# A nanobody interface with a bacterial DUF1684 domain-containing protein

The target was a DUF1684 domain-containing protein from bacteria.

Target sequence: MNSKMKQNLVLVADNDKLIKFRKEKDKHWKEDEQSPLTEEQKKTFKRLNYFLPNPDLRFELPLLTDIPDLGKQVVIKTTGGDEQVYKRAGKIRFKVDGKEIETIVFEDPEVEQFQYYLLFKDKTTGKETYENGRMLQIEKKGDKLVVDFNYCYNPYSSYNDNWDCPITPKENTLNVEINAGEKKFI

Starting nanobody, numbered sequentially rather than by an antibody scheme: ELQLVESGGGLVQAGGSLTVSCAASGFAVSDYGMGWSRQAPGKERELVAAIYKAGSTYFADTVKGRFTISRDNAKNTLYLQMNSLKPEDTAMYYCAKIVVRLNIPRLNWGQGTQVTVSG

In silico complex, binder last:
């Protein structure tokens, strides 16, 4: 199998995994009793809206810990007028359309299992995507972080008024379009 | 300062009814999802009922049709009405403010009130 053919097979498998994940999420949103959707929304719900798969917005990155505020608490306001406290775990650096982007990785001090997250806005925010920003759970692969924006998702507050969710701060705005992951819920 | 104070627990015979209450201070119960969790000896806590900000409700399968949840916004109080009680319903019952962190629901709990069902 030549390298081009092997590369194409890897790209097909990654897209298949993403599409399967999206279909399973749609089923969960429609059918699960603990779905963030209201019973009325479930009646007409078919699927979430997404950008097309974008392999250029998947990165494998080291966590950089050379930030002055490492481990410092960050107070983030919520849609219901409350506050939530997160911690700065480090930063990541990557390129989008030739532009170098750097952003803070957060961790939730109230989660018992270790996990990193992005809370971000970008140039799609309030247009194609939710006005209060999107979230991304970061996965590990060996010593690197897998940052795959194809899996970024809307806070539950994007679906209805039952939920009080964090609003991404302005300073966590990426100066590019992140054309991947969940779009506005309609 | 946020506080949740449960009351109304006690001893009741199987088949009986009991209402537990949760007085909230420091926030309005109408502005948040609120719920009741319970923990029996040697068991994990489980969410048994919830009423969300917009008024929709959730009930665990083990209590559906027997329990109801309500709130009185003027008294800033959450209620759980428990009917047709079974010995299996014996537990410490906790009032909870539902907080969502990164799309993971979290429960901020009060001190709890003991419900004991005999027979």

All structures and binding outcomes below are computed predictions, with no affinity measurements to support them.

## The binder's CDR2 loop

The first variant carried A54G in CDR2 and was about level with the starting design by the score. The binder's A54 had made a hydrogen bond through its backbone to target N162. Glycine kept that bond and added one between its own backbone and that of target D161. Removing the methyl group also makes a loop more flexible, which may have offset the new bond. The starting design remained the parent sequence, the one on which the next change was made.

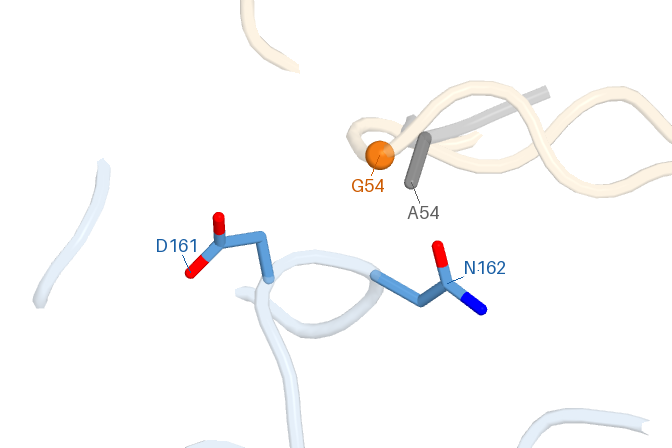
A54G beside target D161 and N162, with the old side chain in gray, the new one in orange and target residues in blue. Throughout, dashed lines are the polar contacts of just the one model drawn; the text follows the consensus of the predictions, so the two can differ.

One position earlier, K53T was predicted to diminish binding. The binder's lysine had lain against target D161 and N162, whereas the threonine variant could not be placed reliably on the target. A short, branched, neutral side chain probably lacked the reach and charge to engage this acidic loop. The parent sequence kept K53.

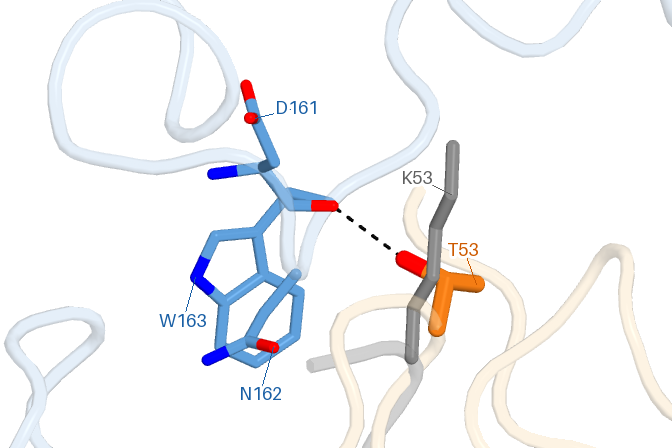
K53T with target D161, N162 and W163.

F59V, at the far end of CDR2, left predicted binding essentially unchanged. The binder's F59 had only grazed target E33, and valine made no consistent contact, although the neighboring binder residue Y58 now rested against E33. The ring at position 59 apparently contributed little to the interface. The change was not carried forward.

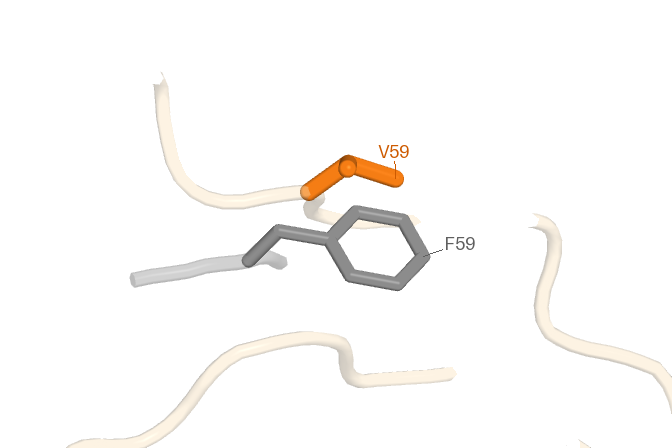
F59V, with no target residue near enough to be drawn.

## The binder's CDR3 loop

The CDR3 variant N103F was far inferior by the score. The binder's N103 had fitted against target Y153, P155 and Y156, hydrogen bonding to the backbone of N154 and Y156 while its own backbone also bonded to Y156. No dependable model of the complex emerged with phenylalanine. Although the surroundings were rich in rings, the site seemed to call for a small polar group that could pair with the target's main chain. Asparagine stayed.

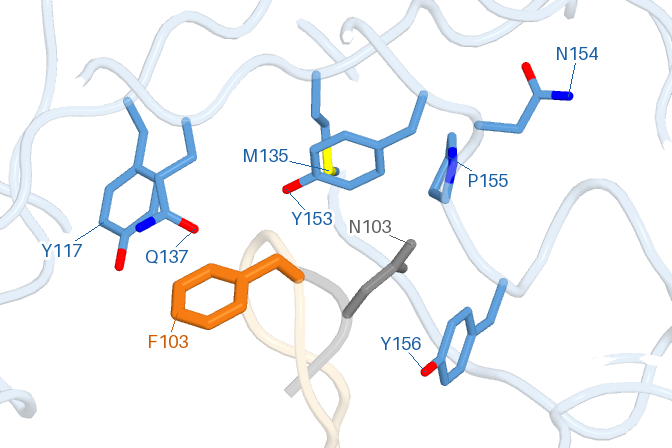
N103F among target Y117, M135, Q137 and Y153 through Y156.

Further along CDR3, R106V was neither superior nor inferior by the score. The binder's R106 had brushed target D108, E110 and V111, and valine retained only the faint contact with V111. The salt bridge from binder R101 to target E110 also disappeared, at no evident net cost. Being near acidic residues had apparently not made R106 important, but the change brought no advantage here and was not adopted.

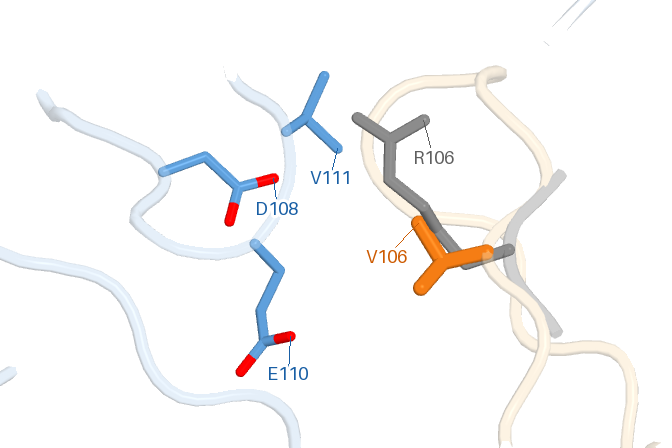
R106V near target D108, E110 and V111.

## CDR2 and the target loop around N162

Y52E, in CDR2, was predicted to diminish binding. The ring of binder Y52 had leaned on target N162 and W163, and with glutamate the binding arrangement became uncertain. The change removed a broad packing surface and brought a negative charge toward a target loop that already carried D161 and D164. Either effect could have contributed, and tyrosine was retained.

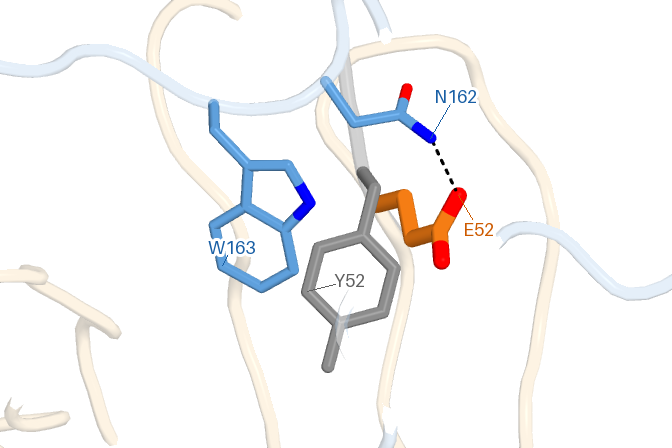
Y52E next to target N162 and W163.

At the adjacent position, K53R was predicted to boost binding. Where the binder's lysine had simply rested against target D161 and N162, arginine hydrogen bonded to the backbone of D161 and lay along N162 and D164. Its flat guanidinium group preserved the positive charge while offering more hydrogen bond donors, a plausible match for this loop.

Other contacts shifted too. Binder A54 settled against target N162 and binder Y58 against target E33, while binder K97 lost its salt bridge to target D82 and binder V100 lost contact with target C165. The K53R variant became the parent sequence.

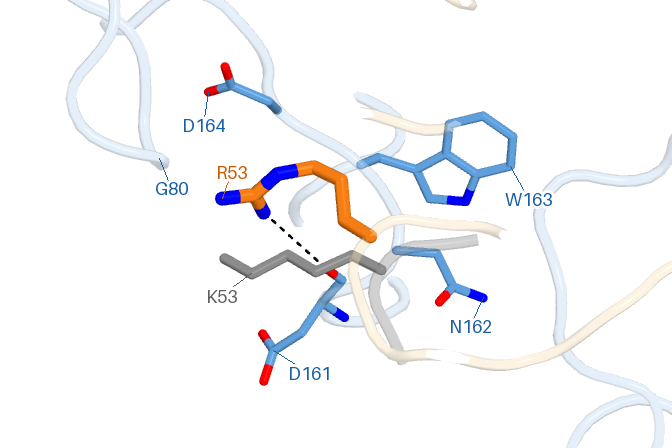
K53R with target G80 and the segment from D161 to D164.

On this new parent sequence, S56V was far inferior by the score. The binder's S56, also in CDR2, had formed a hydrogen bond with target N162, and the valine variant yielded no trustworthy placement. Valine has no hydroxyl and takes up more room, so both a lost bond and crowding were possible causes. Serine was kept.

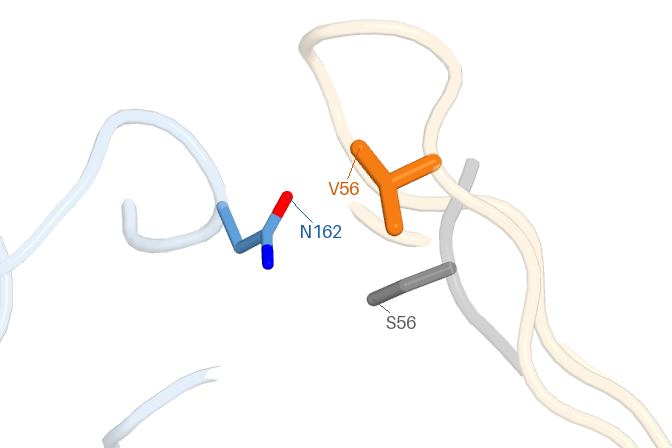
S56V beside target N162.

R53S was predicted to diminish binding sharply. The binder's arginine had reached the backbone of target D161 and touched N162 and D164, but with serine the nanobody had no well-defined position on the target. Together with the earlier threonine result, this suggested that a short hydroxyl side chain could not stand in for a long, basic one. R53 remained.

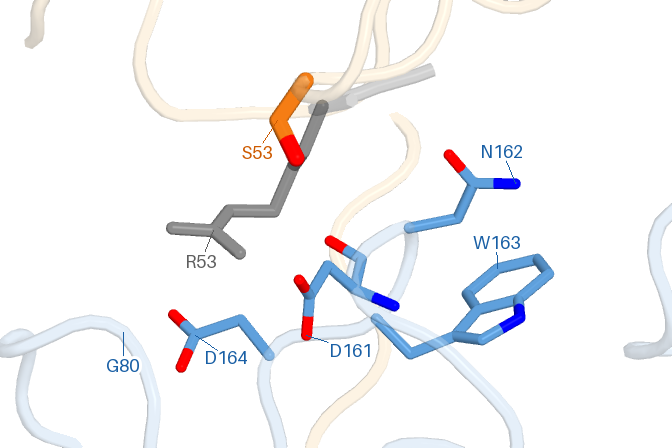
R53S laid onto the earlier design's pose, with target G80 and D161 through D164.

The Y52F variant was inferior to the parent sequence by the score. Phenylalanine sat against target N162 and W163 just as the binder's tyrosine had, and binder K97 regained its salt bridge with target D82. The contacts therefore did not explain the decline. Because the two side chains differ only by a hydroxyl, the result suggested that an aromatic ring alone was not enough here. The parent sequence kept Y52.

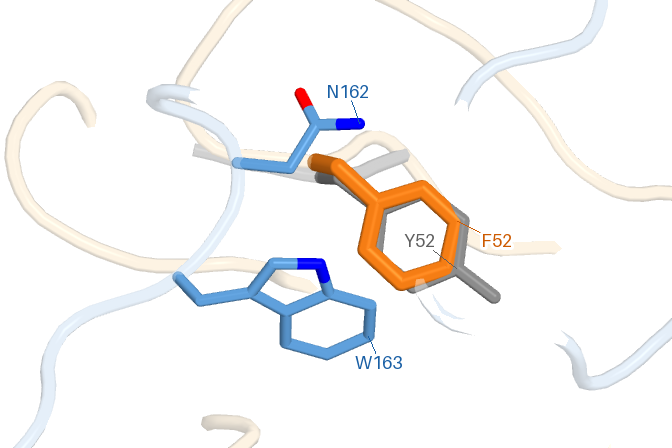
Y52F alongside target N162 and W163.

Back at position 53, R53D gave a variant far inferior by the score. The complex could not be modelled with confidence, so it was unknown whether anything replaced arginine's contacts with target D161, N162 and D164. A short acidic side chain would probably have been repelled by the two aspartates. Repulsion could not be the whole explanation at this position, however, because neutral serine had also fared very poorly. The change was discarded.

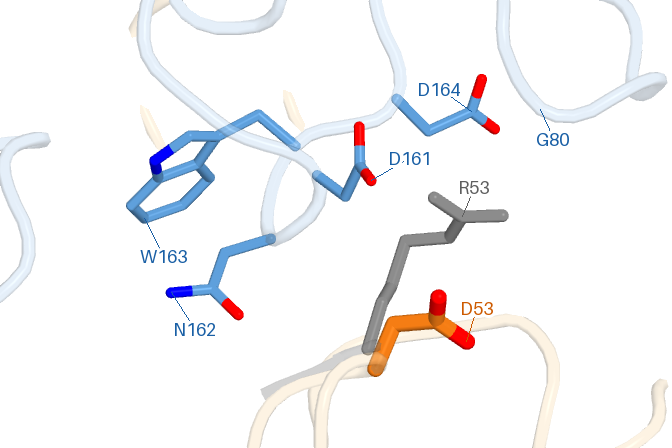
R53D superimposed on the earlier design's pose, with target G80 and D161 through D164.

## CDR3 against the target's strands and neighboring loops

R106V, now made on the parent sequence carrying R53, was predicted to boost binding. The binder's arginine had only skimmed target D108 and V111, and valine made similarly faint contact with E110 and V111. In this model, binder R101 lost its salt bridge to target E110, and the backbone of binder N103 lost its hydrogen bond to target Y156. Nothing in these contacts accounted for the gain. The same change had been neutral in the starting design, so its effect appeared to depend on the rest of the sequence. The variant with K53R and R106V became the parent sequence.

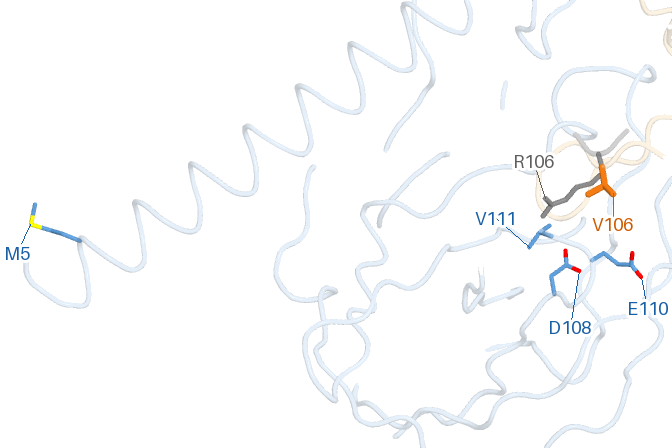
R106V with target M5, D108, E110 and V111.

L102M, in the middle of CDR3, was superior by the score. The binder's leucine had nestled among target Y86, Y117, L119 and M135, with its backbone hydrogen bonded to Y153. Methionine preserved all of these contacts, and binder I104 came to rest against target Y117. A longer, unbranched side chain may have adapted more easily to this hydrophobic pocket and allowed the nearby isoleucine to settle. M102 joined R53 and V106 in the parent sequence.

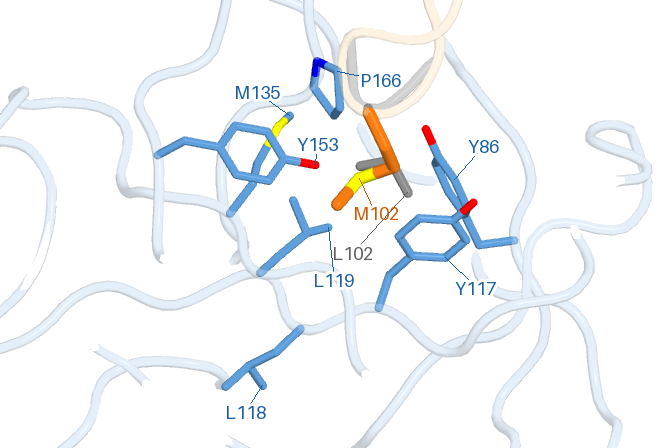
L102M among target Y86, Y117, L118, L119, M135, Y153 and P166.

At the next position, N103D was predicted to diminish binding greatly. The binder's asparagine had lain against target Y153, P155 and Y156 and bonded to the backbone of N154 and Y156. Aspartate exchanged all of this for a hydrogen bond to target Q137. The two side chains are nearly the same size, but an amide can donate hydrogen bonds and a carboxylate cannot, which probably mattered in a site formed partly by main chain. Burying a negative charge may have added to the cost.

Elsewhere, binder R53 gained contact with target W163, including a bond to its backbone, and binder K97 paired with target D82. Binder Y58 parted from target Q34, and binder I104 from target Y117. The gains evidently did not compensate, and N103 was retained.

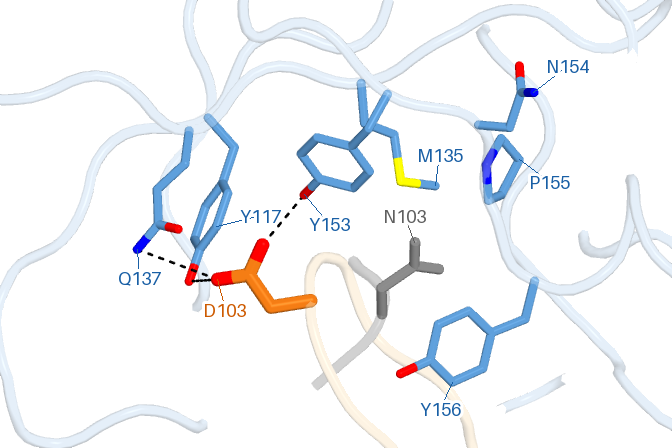
N103D with target Y117, M135, Q137 and Y153 through Y156.

N103F, repeated on the current parent sequence, was again far inferior by the score. In place of asparagine's network with the target segment from Y153 to Y156, phenylalanine gave no reliable arrangement of the complex. The changes adopted elsewhere had apparently not made this position tolerant of a bulky ring with no hydrogen bonding groups. The parent sequence was unchanged.

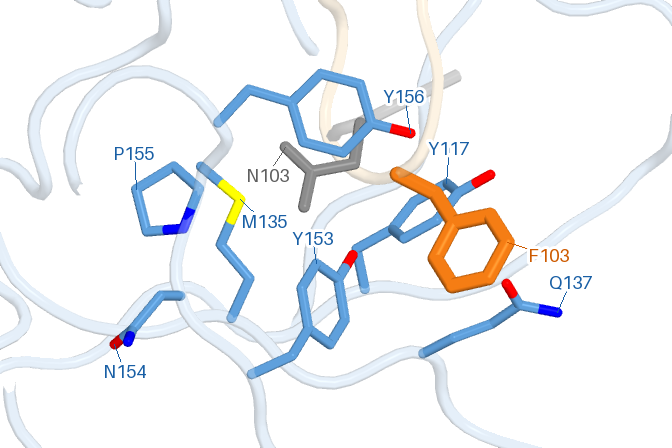
N103F beside the target segment from Y153 to Y156, with Y117, M135 and Q137 also drawn.

R101Y was predicted to diminish binding. The binder's R101 had stretched across target Q84, Y86 and V111, hydrogen bonded to the backbone of V85 and formed salt bridges with D108 and E110. Tyrosine kept only the packing against Q84 and Y86. A ring could thus cover part of the same surface, but it seemed a poor substitute for a positive charge facing the acidic loop. Arginine stayed.

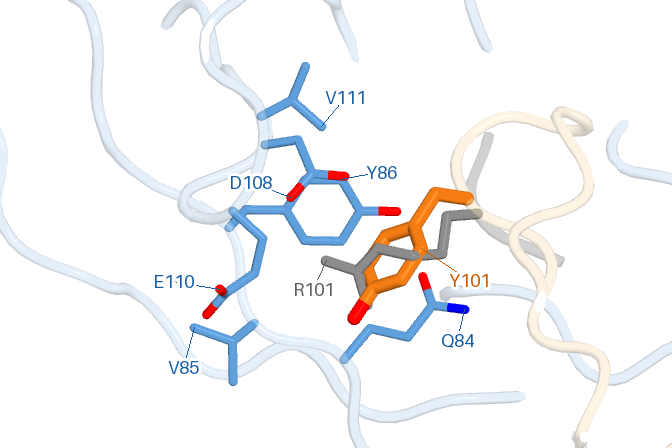
R101Y with target Q84, V85, Y86, D108, E110 and V111.

The I104M variant was markedly inferior by the score. The binder's isoleucine had pressed against target V111 and Y117, whereas methionine found no lasting contact. Packing was also lost between binder Y58 and target Q34, binder V100 and target Y156, and binder R101 and target D108. The compact, branched isoleucine may have braced CDR3 in a way that flexible methionine could not, even though methionine had suited the pocket two positions away. I104 was kept.

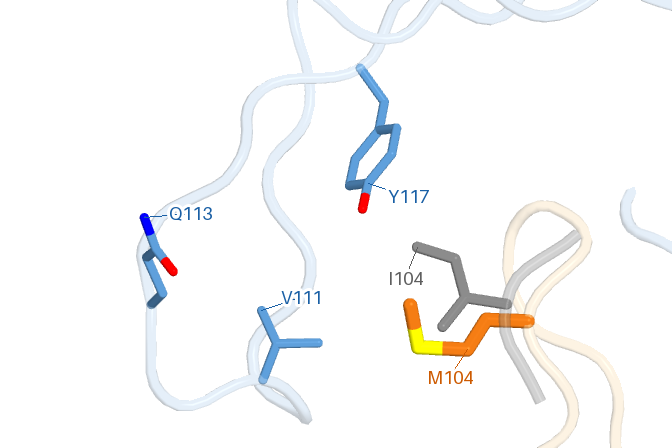
I104M near target V111, Q113 and Y117.

## The interface as a whole

The best design overall carried K53R, L102M and R106V. It was far superior to the starting design by the score, and its interface was modelled with confidence.

Final nanobody sequence: ELQLVESGGGLVQAGGSLTVSCAASGFAVSDYGMGWSRQAPGKERELVAAIYRAGSTYFADTVKGRFTISRDNAKNTLYLQMNSLKPEDTAMYYCAKIVVRMNIPVLNWGQGTQVTVSG

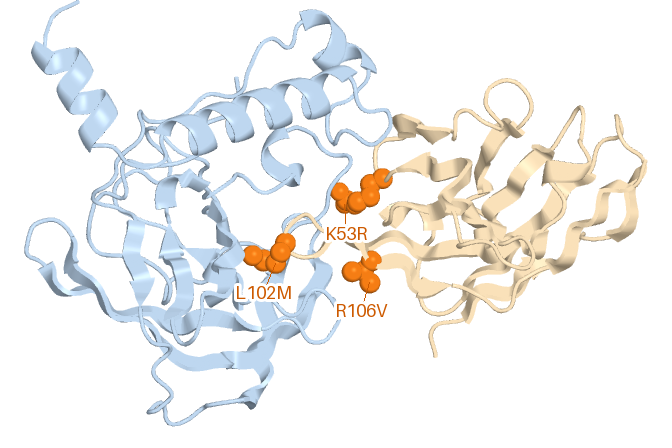
The whole final complex, with the target in pale blue, the binder in pale orange and the side chains that differ from the start as orange spheres.

The predictions favored a binder that engaged this target through both CDR2 and CDR3. Against the acidic target loop from D161 to D164, they favored a long, basic side chain at binder position 53, with arginine ahead of lysine, together with tyrosine at 52 and a small hydrogen bonding serine at 56. In CDR3, they favored arginine at 101 to meet target D108 and E110, a flexible hydrophobic methionine at 102 for the pocket around target Y117 and M135, a neutral asparagine amide at 103 for the backbone of target N154 and Y156, and a branched isoleucine at 104 against target V111 and Y117.

At the margins, the binder tolerated glycine at 54 and valine at 59, while valine at 106 was favored only once R53 was present. The changes to avoid, according to the predictions, were short or acidic residues at 53, glutamate or phenylalanine at 52, valine at 56, tyrosine at 101, aspartate or phenylalanine at 103, and methionine at 104.